An antibody Fv against ferredoxin

Our starting design is an antibody Fv whose VH and VL loops sit across the loops and short helices of a ferredoxin. Everything said here about structure and binding comes from computational prediction, with no laboratory measurement behind it.

The target is: MATYKIIYDREACIGAGVCAAVADKVWVMNDDGKADLVGGKEENGKWVREIDESELEANKQAAEGCPAVVIEIVNKDTDEKVFPK

The starting design is: VH: DVQLQESGPSLVKPSQTLSLTCSVTGDTSNLYIWSWIRKFPGNRLEYMGYVVIIGIIFYNPSLKSRISITRDTSKNQYYLDLNSVTTEDTATYYCANNLGAYWGQGTLVTVSA VL: DIVLTQSPATLSVTPGNSVSLSCRASQSVSMALHWYQQKSHESPRLLIKYASELESGIPSRFRGRGRGTRFRLSINSVETEDFGMYFCQQTRTDHFTFGGGTKLEIK

Folding the sequences together gives this model.
């Protein structure tokens, strides 16, 4: 079962909200106007969470739709970047 | 496939409101950002503002006092209103989706007495 | 506002030769930098998104690179249909801005 890691730079989030619109099980908008990565843990100034393959497509859309490039997705098994490429 | 078409007047008098419509056809399910962009004489492009699919709107700060962007999801249309125009607003106006992945053909709007 | 400075303003090239266009940002935009082509009487066309990702349908002779404040667009073996204006654009902040453009013209 493939596992993916989301790496989110919350400090750089501009509040566009695309991630919460397309992947609302993983992303919600906070009152401060930035998105929160639900279930994320802060590591080295960024927010990190694991997802499985069932969540991948929605989160790829979230990452690819983010204008500021604040969401990365990595295949945890191979370390291959899913986004950005 | 997605197609965008701008419509509205080609001539507007100074001090009036410029109003444009963008009509979108095709599969809109992956269109998250709905934008207005203009090109001035002399090949300068300006991003005017955009609506994100959840309804949040962002405006160019230099236009914020006179611009309004609205969306009618039932018609797959979104609109630009630019108040109090001057001759410096003469430009070709484009609607675009998803950071410019899809563009309309553009419409030239001349502001002249 | 983030200012994007493109150079040169005009670039003359004989078809078959290769060129490189520059875009410099006044502050870091990470990889949130995109390249557009606009030919006379046409709408802009997205070529490269996120600094280096080629848009679907764009020929592989186009290549983008860079991050932060310095970006380049390369065109290997320029073809006659490539002449026109090229713009960079950033989306790092909520106020998106364009560069002033580079005109690519036949030598």
């Amino acid at each position: 079962m493939a596992t993916y890691k989301i790496i989110y730079d919350r400090e750089a989030c501009i509040g566009a909200g695309v991630c919460a619109a397309v992947a609302d099980k993983v992303w919600v908008m906070n009152d401060d106007g930035k998105a929160d990565l639900v279930g994320g843990k802060e590591e080295n100034g960024k927010w990190v969470r694991e997802i499985d393959e069932s969540e991948l497509e929605a989160n790829k859309q979230a990452a690819e739709g983010c204008p500021a490039v604040v969401i990365e997705i990595v295949n945890k098994d191979t370390d291959e970047k899913v986004f950005p490429k | 496939d997605v197609q965008l078409q701008e419509s509205g007047p080609s001539l507007v008098k100074p001090s009036q409101t410029l109003s444009l419509t963008c009509s979108v056809t095709g599969d809109t399910s992956n269109l998250y950002i709905w934008s207005w962009i203009r090109k001035f004489p002399g090949n300068r492009l300006e991003y005017m503002g955009y609506v994100v699919i959840i309804g949040i709107i962002f405006y160019n700060p230099s236009l914020k006092s006179r611009i309004s962007i609205t969306r009618d999801t039932s018609k797959n249309q979104y609109y630009l209103d630019l108040n109090s125009v001057t001759t410096e607003d003469t430009a070709t106006y484009y609607c675009a989706n998803n950071l410019g992945a899809y563009w309309g053909q553009g419409t030239l709007v001349t502001v002249s007495a | 506002d983030i200012v994007l400075t493109q150079s040169p303003a005009t670039l003359s090239v004989t078809p078959g030769n290769s060129v490189s266009l520059s875009c410099r940002a006044s502050q870091s935009v990470s990889m949130a930098l995109h390249w557009y082509q606009q030919k006379s009487h046409e709408s802009p066309r997205l070529l490269i998104k996120y600094a280096s990702e080629l848009e679907s349908g764009i020929p592989s002779r186009f290549r983008g690179r860079g991050r932060g404040t310095r970006f380049r667009l390369s065109i290997n073996s320029v073809e006659t249909e490539d002449f026109g204006m090229y713009f960079c654009q950033q989306t790092r902040t909520d106020h998106f801005t364009f560069g002033g453009g580079t005109k690519l013209e036949i030598k």

Numbering runs sequentially along each chain. Binder residues are marked VH or VL, and unmarked ones belong to the target.

VH Val52, Ile54 and Phe58 cover Ala16, Gly17 and Ala21, while VH Tyr32 lies against Val18, Val22 and Gly65. Both chains surround Pro67. VL Tyr50, Thr91 and Arg92 hydrogen-bond to the backbone between Glu64 and Ala68.

The first candidate alters the binder by VH Ile54Pro and VL Thr91Val, and its predicted grip loosens greatly. The model cannot place it reliably. VH Ile54 lay against Gly17 and Ala21, and VL Thr91 bonded to the Pro67 backbone. Proline may distort the loop and valine lacks a hydroxyl, so either could be responsible.

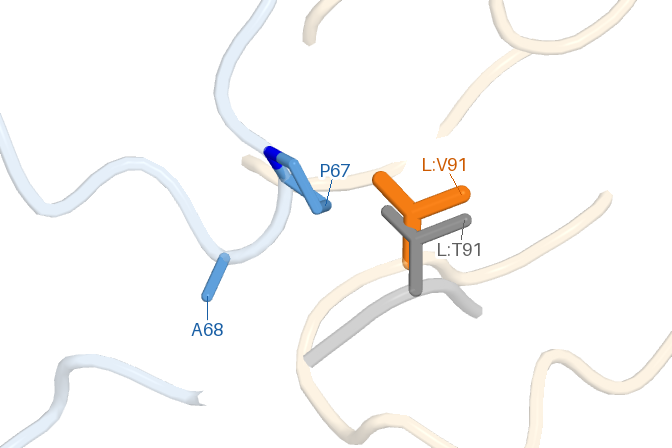
VL Thr91Val beside Pro67 and Ala68, with the old side chain gray, the new one orange and target residues blue. Only one of the repeated predictions is pictured each time, with dashes for its possible hydrogen bonds; the text goes by what most predictions agree on, which may be fewer bonds.

With VL Arg92Phe in place, the binder is predicted to fall far below the working design, still our starting one. Arginine donates a hydrogen bond to the Ala68 backbone. A phenyl ring cannot, which may be why no dependable binding arrangement emerges.

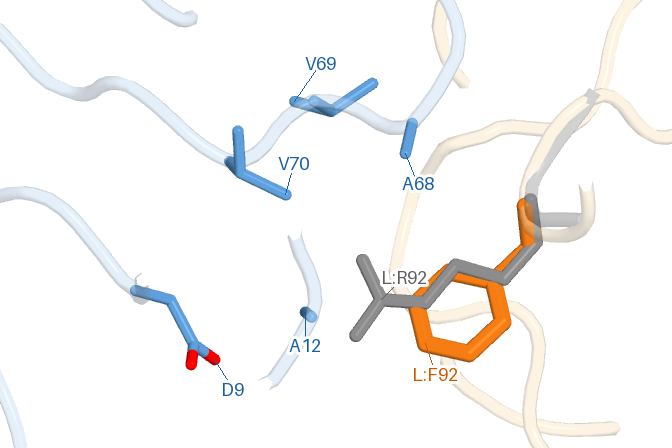
VL Arg92Phe near Asp9, Ala68 and Val69.

Against the target, VL Arg92Met performs far worse in the prediction, again without a clear placement. Methionine is long and flexible, so reach alone seems insufficient. The position probably needs arginine's charged, hydrogen-bonding tip.

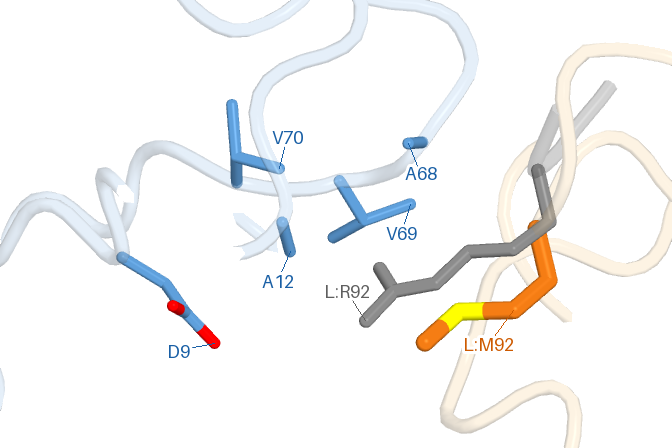
VL Arg92Met near Asp9, Ala68 and Val69.

Next come VH Ile54Thr and VH Phe58Tyr, together probably neutral by the model's account. The smaller threonine keeps Gly17 but lets go of Ala21. Tyrosine trades packing on Ala16 for a hydrogen bond to the Ile14 backbone. Gains and losses may cancel, and neither change is kept.

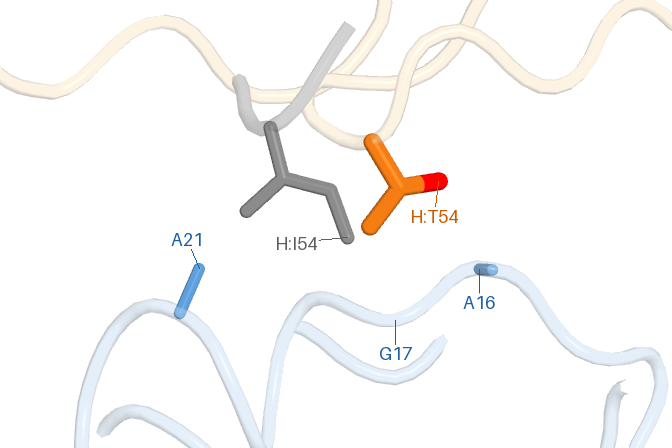
VH Ile54Thr beside Ala16, Gly17 and Ala21.

If I had to sum up the prediction for VH Ile54Leu with VL Glu53Gln in a word, it'd be neutral. Leucine covers Gly17 and Ala21 as isoleucine does, and glutamine, like glutamate, only skims the target's tail around Phe83 and Lys85. The working design stays.

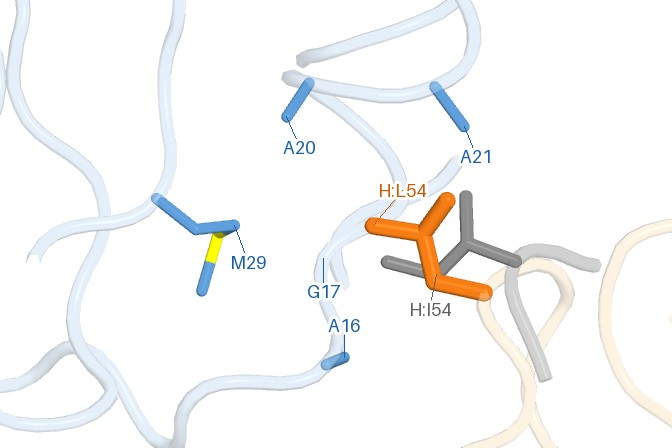
VH Ile54Leu beside Gly17 and Ala21.

We evaluate VL Asp94Arg, and this binder is expected to bind about as strongly as the working design. Arginine keeps the packing on Ile14 and adds a bond to its backbone, while VH Ile53 picks up Ala21. The contacts do not explain why this brings no gain, and the change is set aside.

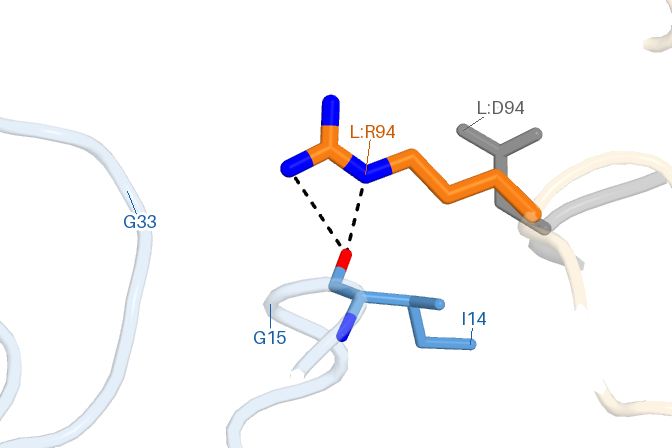
VL Asp94Arg near Ile14 and Gly15.

Now the binder is altered by VL Ser52Tyr, Arg92His and Asp94Met. Its modelled grip is much looser, and its position becomes uncertain. The old residues grazed Lys85, bonded to Ala68 and rested on Ile14, respectively. Losing the arginine is the natural suspect, though the changes cannot be separated.

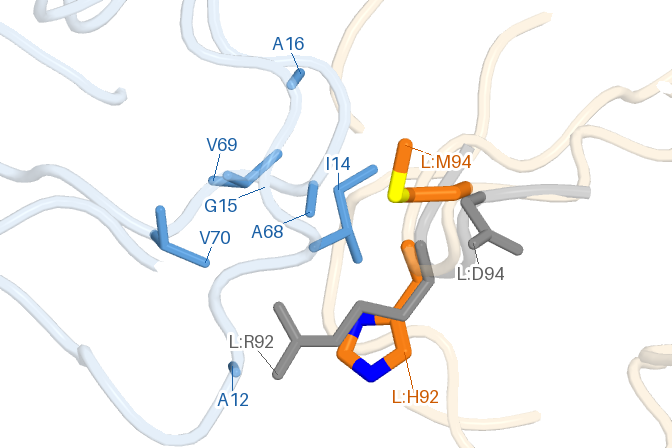
VL Arg92His and Asp94Met, laid onto the earlier design's pose, near Ile14, Ala68 and Val69.

With VL Thr91Gly and Arg92Glu in place, the candidate underperforms badly in the model and finds no convincing position. Glycine has no side chain to bond to Pro67, and glutamate cannot donate arginine's bond to Ala68. Neighboring anchors are probably lost together.

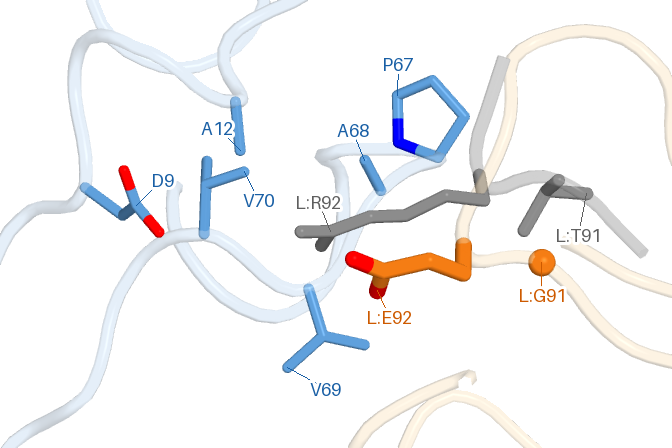
VL Thr91Gly and Arg92Glu near Asp9, Pro67 and Ala68.

The candidate carrying VH Tyr32Trp, VH Ile33Trp and VL Met31Gln is predicted to perform better against the target. VH Trp32 keeps Val18 and Val22 but releases Gly65, which VH Trp33 now covers along with Pro67. VL Gln31 stays on Pro84, and VH Leu99 loses Pro67. Broad rings plausibly suit this nonpolar surface, although no single change can take the credit. All three enter the working design.

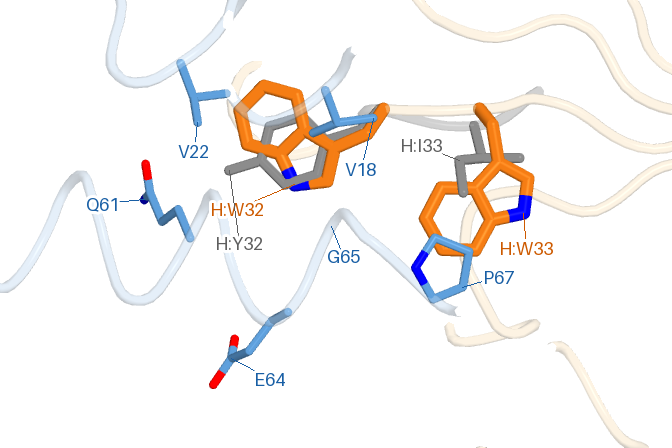
VH Tyr32Trp and Ile33Trp beside Val18, Val22, Gly65 and Pro67.

For VH Ile56Arg, the computed verdict is probably a better binder. Isoleucine hardly reaches Gly15, whereas arginine hydrogen-bonds to the backbone of both Ile14 and Gly15. A long donor seems well matched to this loop's exposed carbonyls, and we carry it forward.

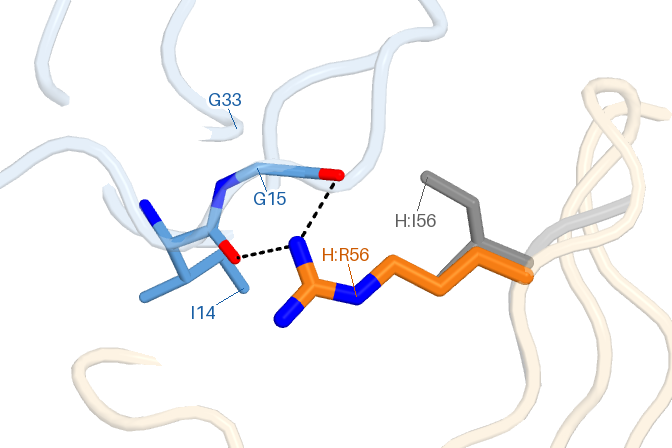
VH Ile56Arg near Ile14, Gly15 and Gly33.

Take VH Asn30Asp with VL Ala32Gly: in a word, the prediction is worse. VH position 30 only brushes Gln61 either way. VL Ala32, however, nestles against Ala68 and Val69, and glycine leaves just a faint touch on Val69. A bond that VL Gln31 has been making to the Lys85 backbone also disappears.

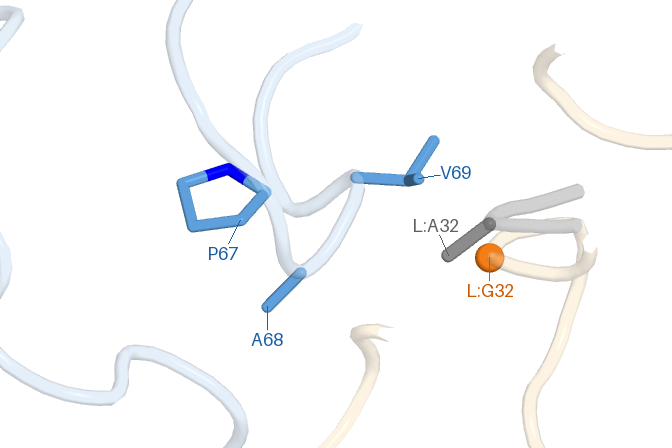
VL Ala32Gly beside Pro67, Ala68 and Val69.

We evaluate VH Arg56Ser with VL Tyr50Asp and Ser52Phe, and predicted binding is far weaker. Serine loses the bonds to Ile14 and Gly15. Aspartate gives up tyrosine's backbone bond to Glu64 and its packing on Glu64, Val69 and Phe83, and may be repelled by that glutamate. Phenylalanine, like the serine it replaces, merely grazes Lys85.

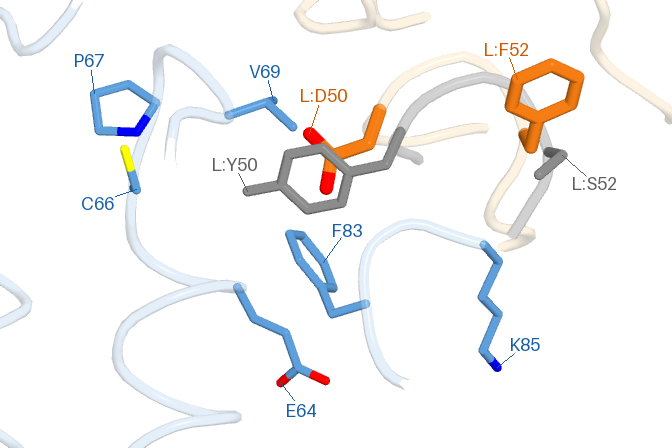
VL Tyr50Asp and Ser52Phe near Glu64, Val69, Phe83 and Lys85.

Altering the binder by VL Ala32Gly alone loosens its predicted grip. The packing on Ala68 and Val69 again falls away. This change is therefore enough to do harm, presumably because even a methyl group fills useful space here.

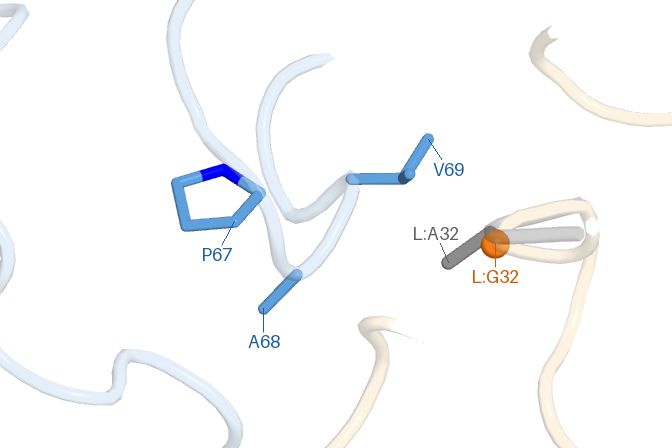
VL Ala32Gly beside Ala68 and Val69.

With VH Arg56Pro in place, the binder is expected to underperform the working design. Proline cannot donate the bonds to Ile14 and Gly15, and only skirts Gly15 and Ala16. Elsewhere VH Trp32 gains Gly65 and VL Tyr50 loses its packing on Glu64. The result supports the value of arginine's reach and donors.

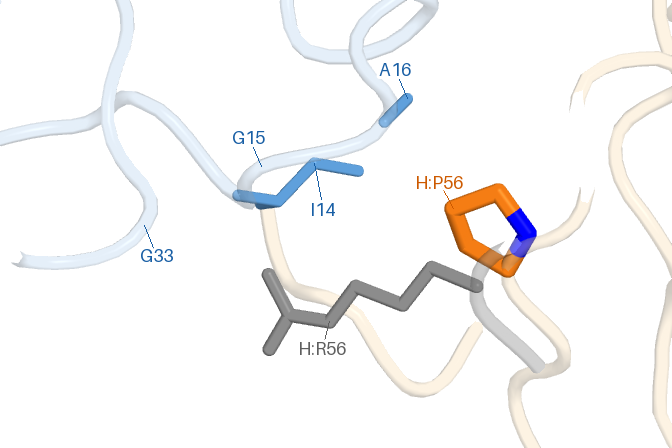
VH Arg56Pro near Ile14, Gly15 and Ala16.

Against the target, VH Val52Ser with VL Thr91Val performs far worse in the model. Serine stays on Ala16 and adds a backbone bond, and VH Trp33 gains contacts with Ala16, Val18 and Gly65. Valine still lies on Pro67 and has a main-chain bond with Ala68, but loses threonine's bond to Pro67. VH Arg56 also loses its bond to Gly15, and VL Arg92 one it has been making to Val69. The missing hydroxyl is a plausible cause, though it is never tested alone.

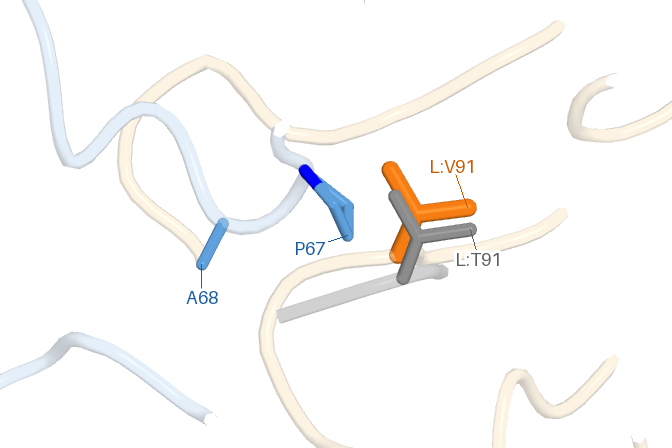
VL Thr91Val beside Pro67 and Ala68.

For VH Tyr50Phe with VL Tyr50His, the model's reading is probably a better binder. The VH residue goes from brushing Ile14 to no lasting contact. VL His50 keeps the packing on Glu64 and Phe83 but gives up Val69 and the backbone bond to Glu64. VL Arg92 now rests against Ala68, while VL Gln31 loses its bond to Lys85. These contacts do not readily explain the gain. Both changes are kept.

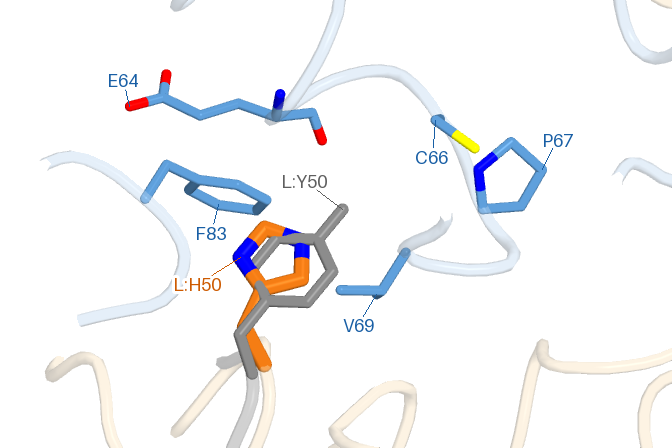
VL Tyr50His near Glu64, Val69 and Phe83.

That candidate is the best overall, predicted to be far better than the start and with a confidently modelled interface. It carries VH Tyr32Trp, Ile33Trp, Tyr50Phe and Ile56Arg, plus VL Met31Gln and Tyr50His.

Its sequence is: VH: DVQLQESGPSLVKPSQTLSLTCSVTGDTSNLWWWSWIRKFPGNRLEYMGFVVIIGRIFYNPSLKSRISITRDTSKNQYYLDLNSVTTEDTATYYCANNLGAYWGQGTLVTVSA VL: DIVLTQSPATLSVTPGNSVSLSCRASQSVSQALHWYQQKSHESPRLLIKHASELESGIPSRFRGRGRGTRFRLSINSVETEDFGMYFCQQTRTDHFTFGGGTKLEIK

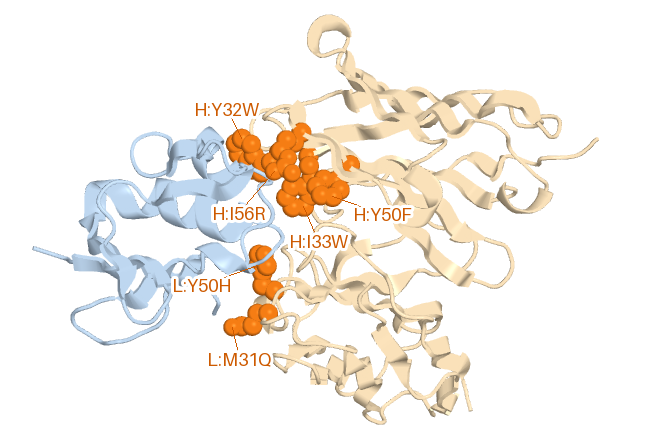
The final complex, with the target pale blue, the binder pale orange and the side chains that differ from the start as orange spheres.

So what does this ferredoxin want? The predictions favor hydrogen-bond donors aimed at its loop backbones. VL Arg92 has the clearest support, finally bonding to Ala68 and Val69 and forming a salt bridge with Asp9. Beside it, VL Thr91 offers a hydroxyl to Pro67, and VH Arg56 ends up bonded to Gly15 and Gly33.

Around those anchors, they favor close packing: tryptophans at VH 32 and 33 over Val18, Val22 and Pro67, VL Phe96 on Pro67, alanine at VL 32, and a ring such as histidine at VL 50. VH Val52, Ile54 and Phe58 cover Ala16 and Gly17, with some apparent latitude at VH 54 and 58 and at VL 94.

They argue against replacing either arginine or trimming VL Ala32 to glycine and, less directly, against removing the VL Thr91 hydroxyl or putting aspartate at VL 50. Like charges remain close, VL Glu53 to Glu64 and VL Arg67 to Lys81, but nothing here shows that relieving them would improve predicted binding.